A tyrosine flanked by a phenylalanine and a leucine marks this site on a Crp/Fnr family transcriptional regulator from Campylobacterota. All three lie on a long target helix that presents a hydrophobic stripe edged with charges, and a 75-residue minibinder lays two helices against it.

Target sequence: MQSFSFFSKLSDEAQTELLYHAHSISIPAGMTLFHQGDTCQDILFLTKGSVRVYRQHVSGAEITLYFLEPGEQCNVNITSSLSEMPAIGTAVSESDIEGYMLSSELVKKYFMNEPKYQQFVFGLYDLRLTALAEMIEDVRFKKLDERLLDWINSQKDSKVKITHEQVASHLGSAREVISRLLKEFENQGIVKLSRGSIEILNTTKH

Starting binder: GYMEQLEWIENTRKRFKRIYEDILDFIDEVAGELEDSDGDKHQSLDNIQEIFDKEYGKILILLQAMKEKVERKMQ

Predicted structure:
């Protein structure tokens, strides 16, 4: 609990109560902590590792909302508990994690009575709203990456003599955006980039 | 004091309202770039907006509950 910015600013009595009721946890990678739609009874405070919070699309695709890092609590989990509304996403451990679980009753008590804890909660919302802006940009970017992948898969030759500016022109995009996407595809082993050419490594021939 | 807490609550409400409006404008901008045949992308933006609307609503509920608690202590 000392790793959380609000903890040392609580009274000695509040610190003692919080430490007494906090339940230490250790969870291996790949475990689901709560599901989208749950009404959460316990709030996670993360001290080691990373937790991915995501929402399942009707198409079956996952949309990552954010990653929970050490020194943070889960905002999806706390807002569900404080508002008594369903969780908007599913939480899964991305690594082995350590942290604390507090009951929603105790968290509500501190939220209603401790201005420093209120400031901590709303500070986490600032971080989460930045993540939402990135998700919106990913919708734009992912459309273009799907079009670029379609273009790659449509090539008859495995090595295409074309510049990134020419590819961008074909897709109605900027050269810098296409170069970034192609570099990502190279890192994934889909293509190999050379001056004036793109070699296609992972073809889905029909 | 209590007046400082009320001021912080109101400033926080204004800040998140501004952020909320900016995010809605960004969603509209990206949606305006999509074609009608981009149904999966339209759906993605609708889902993001739904998430954001729900979270903003929760923020407003929490801020109101905080304000009411401070006002009761002042009485």
């Amino acid at each position: 609990m000392q790793s959380f910015s609000f903890f040392s600013k609580l009274s000695d009595e509040a610190q003692t109560e919080l430490l007494y009721h906090a339940h230490s946890i250790s969870i291996p990678a790949g475990m689901t902590l709560f599901h989208q739609g749950d009404t959460c009874q316990d709030i996670l405070f993360l001290t080691k590792g990373s937790v991915r919070v995501y929402r399942q699309h009707v198409s079956g695709a996952e949309i990552t909302l954010y990653f929970l890092e050490p020194g943070e609590q889960c905002n999806v989990n706390i807002t569900s508990s404080l508002s008594e509304m369903p969780a908007i996403g599913t939480a899964v451990s991305e690594s082995d994690i350590e942290g604390y679980m507090l009951s929603s009753e105790l968290v509500k008590k501190y939220f209603m009575n401790e201005p420093k804890y209120q400031q901590f909660v709303f500070g986490l919302y600032d971080l989460r709203l930045t993540a939402l802006a990135e998700m919106i940009e990913d919708v734009r970017f992912k459309k273009l990456d799907e079009r670029l992948l379609d273009w790659i898969n449509s090539q008859k030759d495995s090595k295409v003599k074309i510049t990134h500016e020419q590819v961008a022109s074909h897709l109605g995009s900027a050269r810098e955006v296409i170069s970034r996407l192609l570099k990502e595809f190279e890192n994934q082993g889909i293509v190999k980039l050379s001056r004036g050419s793109i070699e296609i490594l992972n073809t889905t021939k029909h | 004091g209590y007046m400082e807490q009320l001021e912080w609550i109101e400033n926080t409400r204004k800040r998140f309202k501004r952020i909320y409006e900016d995010i809605l404008d960004f969603i509209d901008e990206v949606a305006g770039e999509l074609e009608d045949s981009d149904g999966d992308k339209h759906q993605s933006l609708d889902n993001i907006q739904e998430i954001f609307d729900k979270e903003y609503g929760k923020i407003l509920i929490l801020l109101q509950a905080m304000k009411e608690k401070v006002e009761r202590k002042m009485q």

Every structure and binding effect here is computed, and none is measured. At the outset, the binder's F16 and I59 meet that tyrosine, Y125, and its neighbour F122. Farther along, binder F26, I27 and I48 gather around target I136, while binder E29 and E33 pair with target R140. Each round is compared with the incumbent, the best design so far.

With K69Y in place, the target is predicted to be engaged better than by the starting design. Near the end of the binder's second helix, the lysine rests against target M112. The tyrosine keeps that contact and adds a hydrogen bond to target N113, so a ring with a polar tip seems to suit this partly greasy, partly polar spot. Elsewhere, binder D40 picks up target R147 and S173, and binder Q43 meets target G172. K69Y is carried forward.

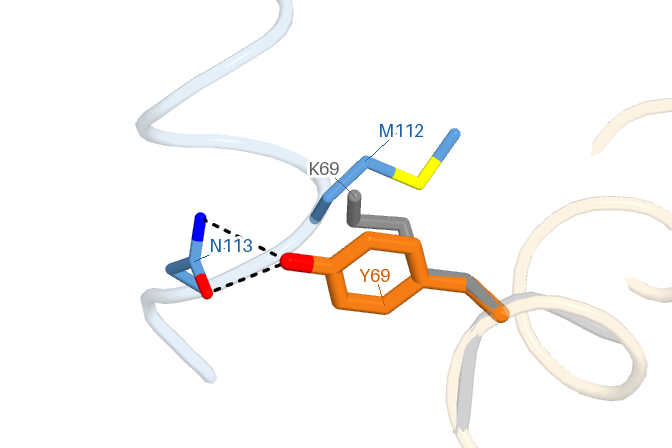
K69Y beside target M112 and N113, with the old binder laid onto the new pose, the old side chain gray, the new one orange and target residues blue. Here and below, any dashes link polar atoms that lie close in one sampled model; the text follows the consensus of the predictions, so the two can differ.

Under I27F, the modelled affinity hardly moves. The isoleucine, in the first helix, sits against target I136, whereas the larger phenylalanine only grazes it, so the extra bulk apparently finds nothing to fill. Binder D40 loses its contacts at no evident cost, and the incumbent stays.

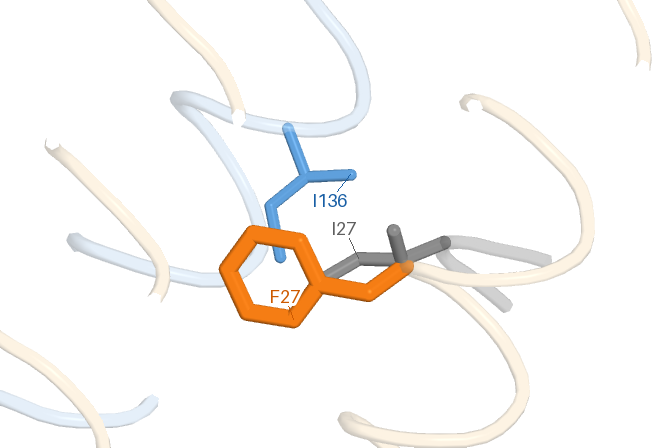
I27F next to target I136.

Owing to I27N+E55K, the predicted complex weakens. The asparagine still touches target I136. In the second helix, E55 only brushes target L65, Y125 and R128, and the lysine lies against L129 instead. A positive charge near target R128 may be unwelcome, as may a polar amide on the hydrophobic stripe, but the two effects cannot be separated. Neither substitution is kept.

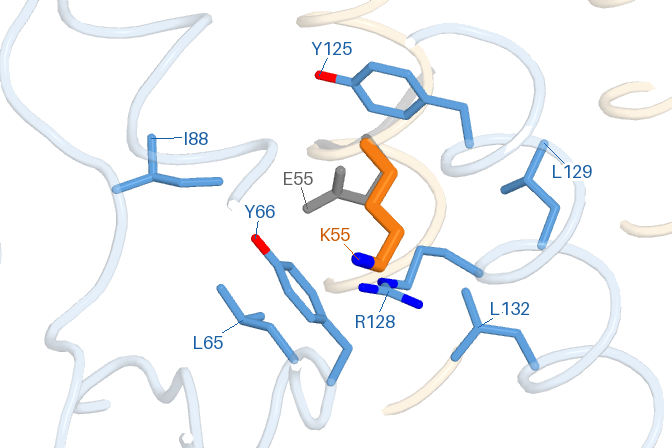
E55K among target L65, Y125, R128 and L129.

The computed outcome of I59L+I61M is a loss of engagement. Both lie in the second helix: leucine 59 meets target F122 and Y125 as the isoleucine does, and methionine 61 settles on target M85, which I61 only skims. The binder's D40 and Q43 contacts disappear, but the local contacts offer no clear explanation. The incumbent keeps both isoleucines.

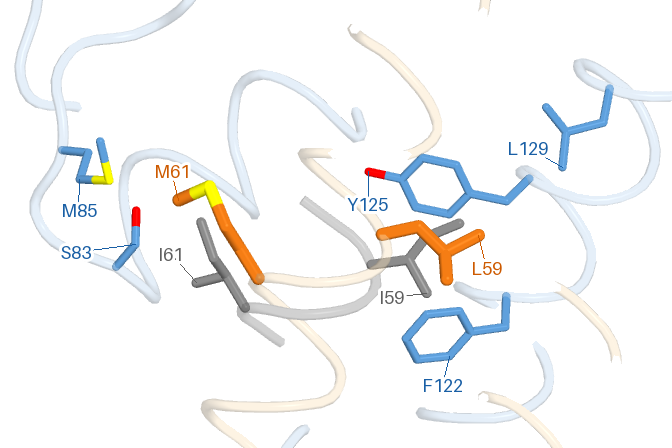
I59L+I61M with target S83, M85, F122 and Y125.

Once I19V is introduced, the binder is expected to be neither tighter nor weaker. Shortening this first-helix side chain by one carbon leaves it only just reaching target L129, and binder T12 slips off target F122. Those contacts seem to contribute little, and the incumbent is unchanged.

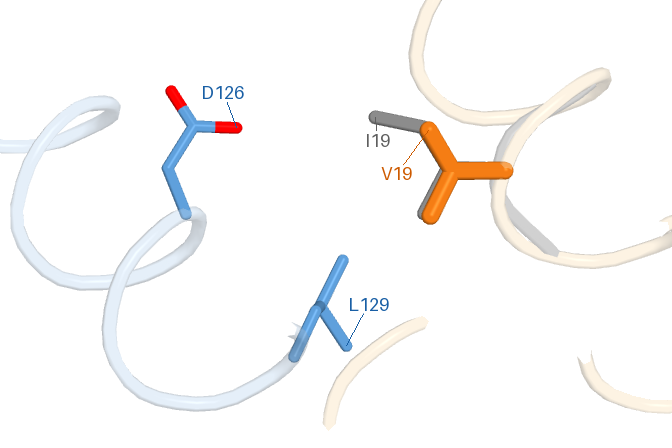
I19V near target D126 and L129.

With R15F applied, predicted binding is maintained. The arginine, in the first helix, forms a salt bridge with target D126, and the phenylalanine simply leans on the same aspartate. Salt bridges at an interface's edge often yield little because water competes for both charges, which may be the case here. R15 stays.

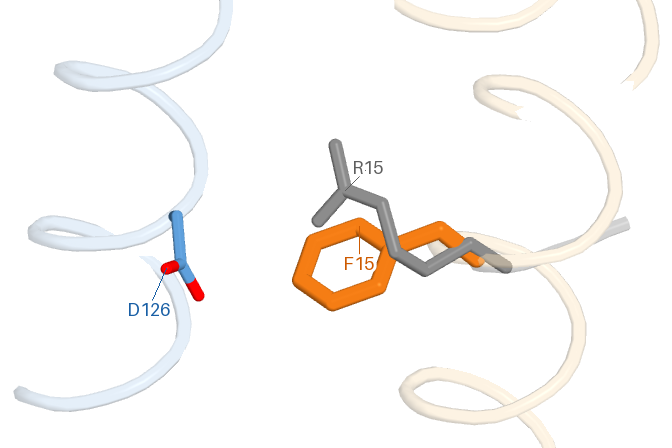
R15F opposite target D126.

With I48P in place, modelled engagement of the target is far worse than the incumbent's. I48 nestles among target L132, M135 and I136, while the proline variant cannot be placed on the target with any confidence. Proline lacks the backbone amide hydrogen that a helix needs, so distortion of the second helix is a likely cause. The substitution is dropped.

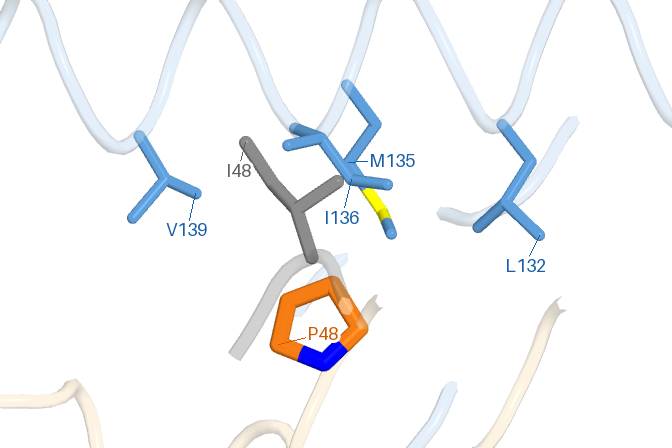
I48P with target L132, M135, I136 and V139.

Under F16I, the computed affinity falls steeply. From the first helix, the phenylalanine spans target F122, Y125, D126 and L129. The isoleucine variant has no reliable pose, so its contacts cannot be read, but a shorter, branched side chain probably cannot cover the surface that the flat ring does. The incumbent retains F16.

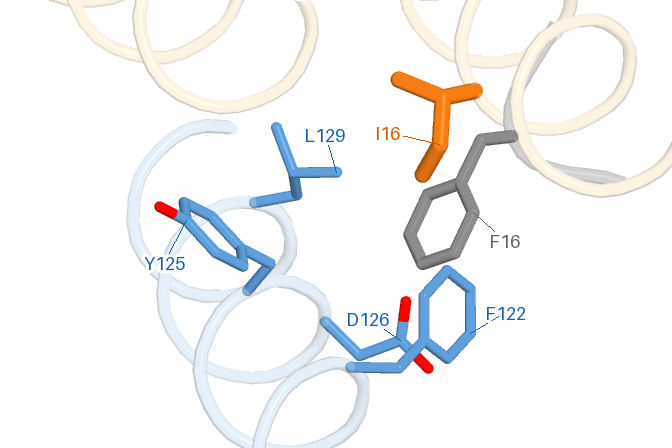
F16I with target F122, Y125, D126 and L129.

Owing to E55H, the modelled complex strengthens. Where the glutamate makes only glancing contact with target L65, Y125 and R128, the histidine rests against Y125. A largely neutral ring plausibly suits this mostly hydrophobic recess better than a charged chain. Nearby, binder N47 and K54 reach target I63 and I88 respectively, and binder E50 pairs with target R55, while the binder's D40 and Q43 let go. E55H joins K69Y in the incumbent.

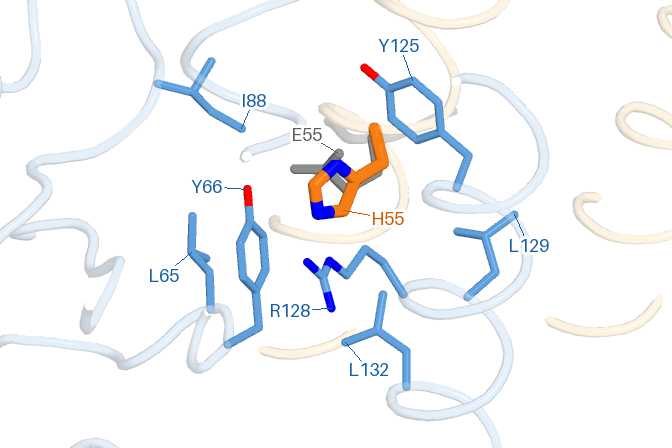
E55H among target L65, Y66, Y125 and R128.

The predicted outcome of L45I is a large loss of engagement. Either side chain touches target V139 from early in the second helix, but the binder as a whole now sits differently. Branching next to the backbone could disturb the helix or its packing, although the retained contact does not account for so large an effect. L45 is kept.

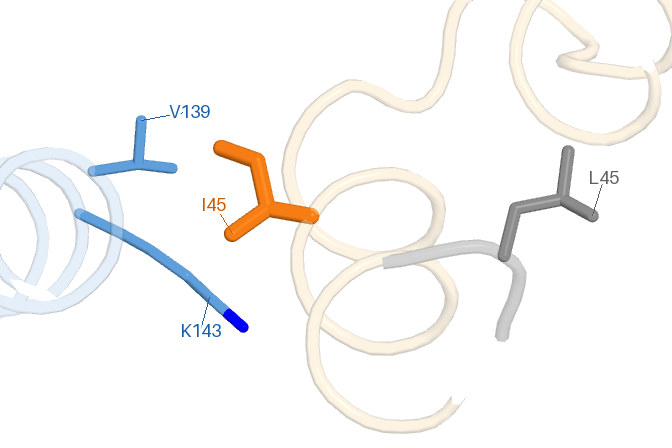
L45I near target V139 and K143, with the old binder laid onto the new pose.

Once I61L is introduced, the design is expected to be a far weaker binder. I61 only skirts target S83, the leucine has no consistent target partner, and again the pose changes. So marginal a contact does not explain the result, and an indirect effect on the binder's own packing is only a guess. The incumbent holds on to I61.

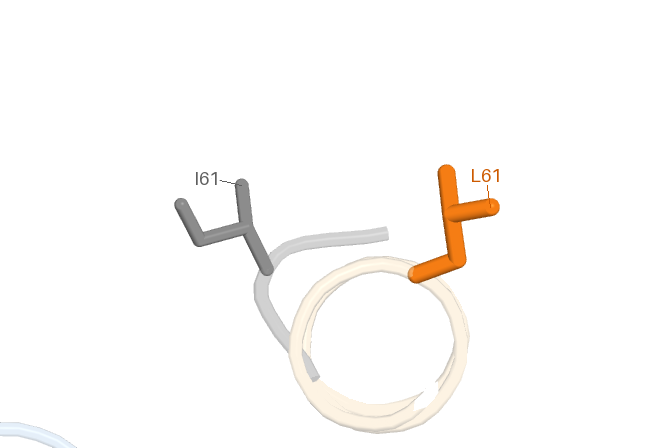
I61L, with the old binder laid onto the new pose and no target residue close enough to draw.

With K58E applied, binding is predicted to be enhanced. The lysine, in the second helix, touches target T79. The glutamate keeps that contact, also lies against target I88 and Y125, and forms a hydrogen bond with the tyrosine. A carboxylate is a good acceptor for a phenolic hydroxyl, which probably explains the gain. Glutamate is thus favored just one helical turn from where replacing it helps. K58E is carried forward.

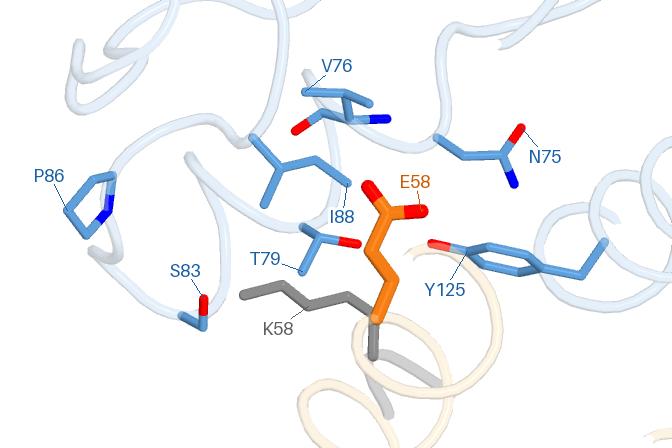
K58E with target T79, I88 and Y125.

With R15Y+L62Y in place, computed engagement is worse than the incumbent's. Tyrosine 15 trades the salt bridge to target D126 for a hydrogen bond. In the second helix, L62 fits among target T79, L82, F111, F122 and Y125; its replacement keeps L82 and F122 but shifts toward I78, M112 and V121 and hydrogen bonds to Q118. Meanwhile binder H55 leaves target Y125, binder M66 leaves target F111, and binder Y69 loses its hydrogen bond. Since a ring is tolerated at 15, crowding at 62 is the likelier cause, though it is not tested alone. Both substitutions are set aside.

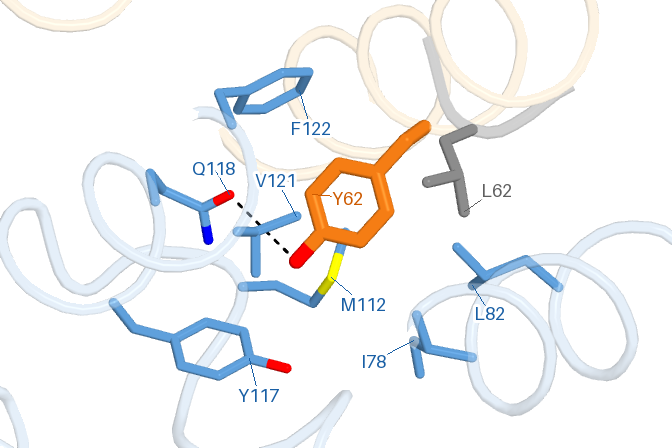
L62Y among target I78, L82, M112, Q118, V121 and F122.

Under N47R+H55F, the predicted affinity stays about where it is. N47, in the second helix, has no stable partner in the current incumbent, and the arginine reaches target I63. H55 lies against target Y66 and Y125, to which the phenylalanine adds L65, I88, R128, L129 and L132. Either ring seems acceptable at 55, though the paired substitutions could be offsetting each other. The broader contact brings no net gain, and the incumbent stands.

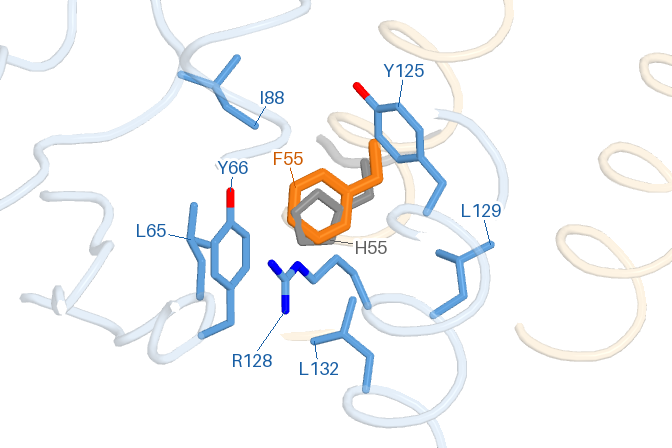
H55F among target L65, Y66, I88, Y125, R128, L129 and L132.

Owing to F52L+K54L, the computed complex grows stronger. In the middle of the second helix, leucine 52 keeps target L132 but gives up L129, which binder I19 and I23 now cover. Leucine 54 touches target R55 and I88 as the lysine does, without holding a positive charge beside the arginine, and binder E50 gains a hydrogen bond to target H57. Relief of repulsion is an attractive explanation, but repacking around 52 may matter too. The pair enters the incumbent together.

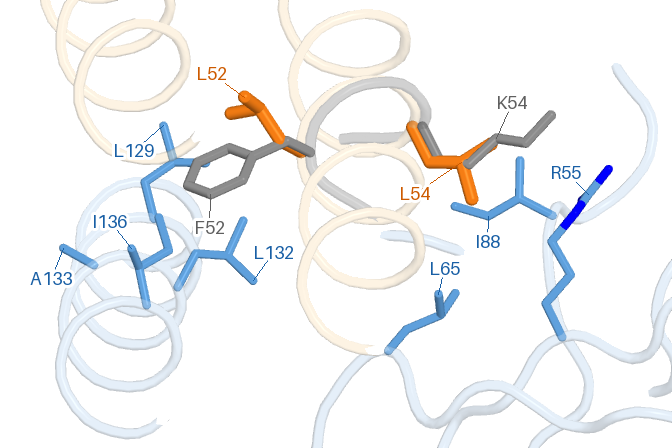
F52L+K54L with target R55, I88, L129 and L132.

The modelled outcome of I48S+A65G is essentially no change. Serine 48 retains target I136 but loses L132 and M135, while binder position 65, later in the same helix, hardly reaches target M112 either way. New contacts elsewhere, including binder H55 on target L129, may compensate. Tolerance of so small a residue at 48 suggests that proline's penalty comes mainly from the backbone. The incumbent keeps I48 and A65.

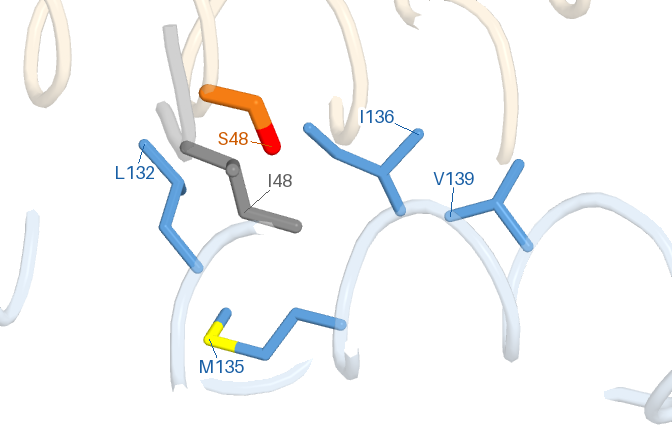
I48S with target L132, M135, I136 and V139.

Once I51K is introduced, the binder is predicted to hold about as tightly as before. The isoleucine, in the second helix, contacts target I63, L65 and L132. The lysine loses L65 but keeps the others and hydrogen bonds to the backbone of target T64. Its long aliphatic stem presumably stands in for the isoleucine while its tip finds a polar partner. The substitution is not adopted.

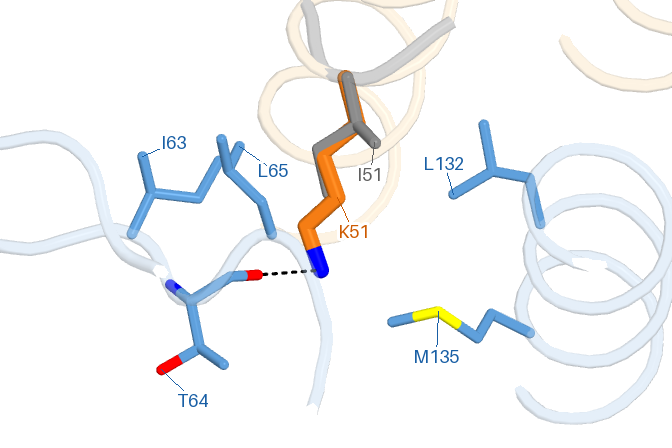
I51K beside target I63, T64, L65 and L132.

The best design of the series carries F52L+K54L+E55H+K58E+K69Y, all in the second helix. Its predicted binding is far better than that of the start, and its interface is modelled with confidence.

Final binder: GYMEQLEWIENTRKRFKRIYEDILDFIDEVAGELEDSDGDKHQSLDNIQEILDLHYGEILILLQAMKEYVERKMQ

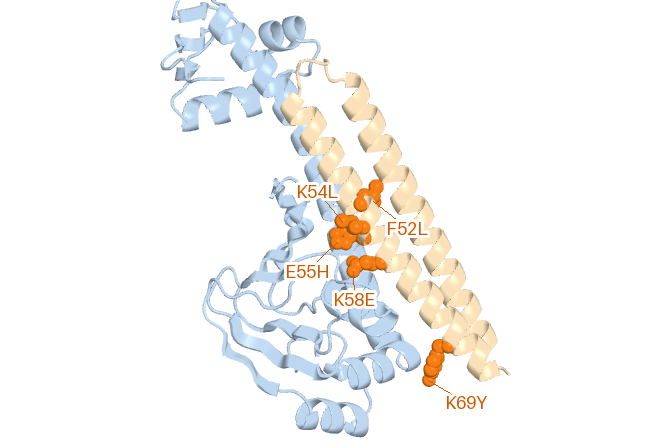
The whole final complex, with the target pale blue, the binder pale orange and the side chains that differ from the start as orange spheres.

The predictions favor a binder that surrounds target Y125 and covers the hydrophobic stripe running from F122 to V139. On the binder, that means phenylalanine at 16, a ring such as histidine at 55, and a glutamate at 58 to accept the tyrosine's hydrogen bond, with I59, L62 and M66 supplying nonpolar packing alongside. At the edges, they favor tyrosine at 69 against target M112 and N113, and leucines at 52 and 54 taken together, which leave target R55 with a neutral neighbour as well as its acidic partner, binder E50. Binder F26 and V30 cover target I136, and binder E29 and E33 pair with target R140, though no round tests them.

Binder positions 15, 19, 27 and 51 each accept a substitution with little predicted effect, and 48 appears to need an intact helix more than a large side chain. The substitutions to avoid, on these predictions, are proline at 48, isoleucine in place of the ring at 16, and the seemingly conservative L45I and I61L, both of which alter the pose. I27N+E55K, I59L+I61M and R15Y+L62Y are also disfavored, each as a pair.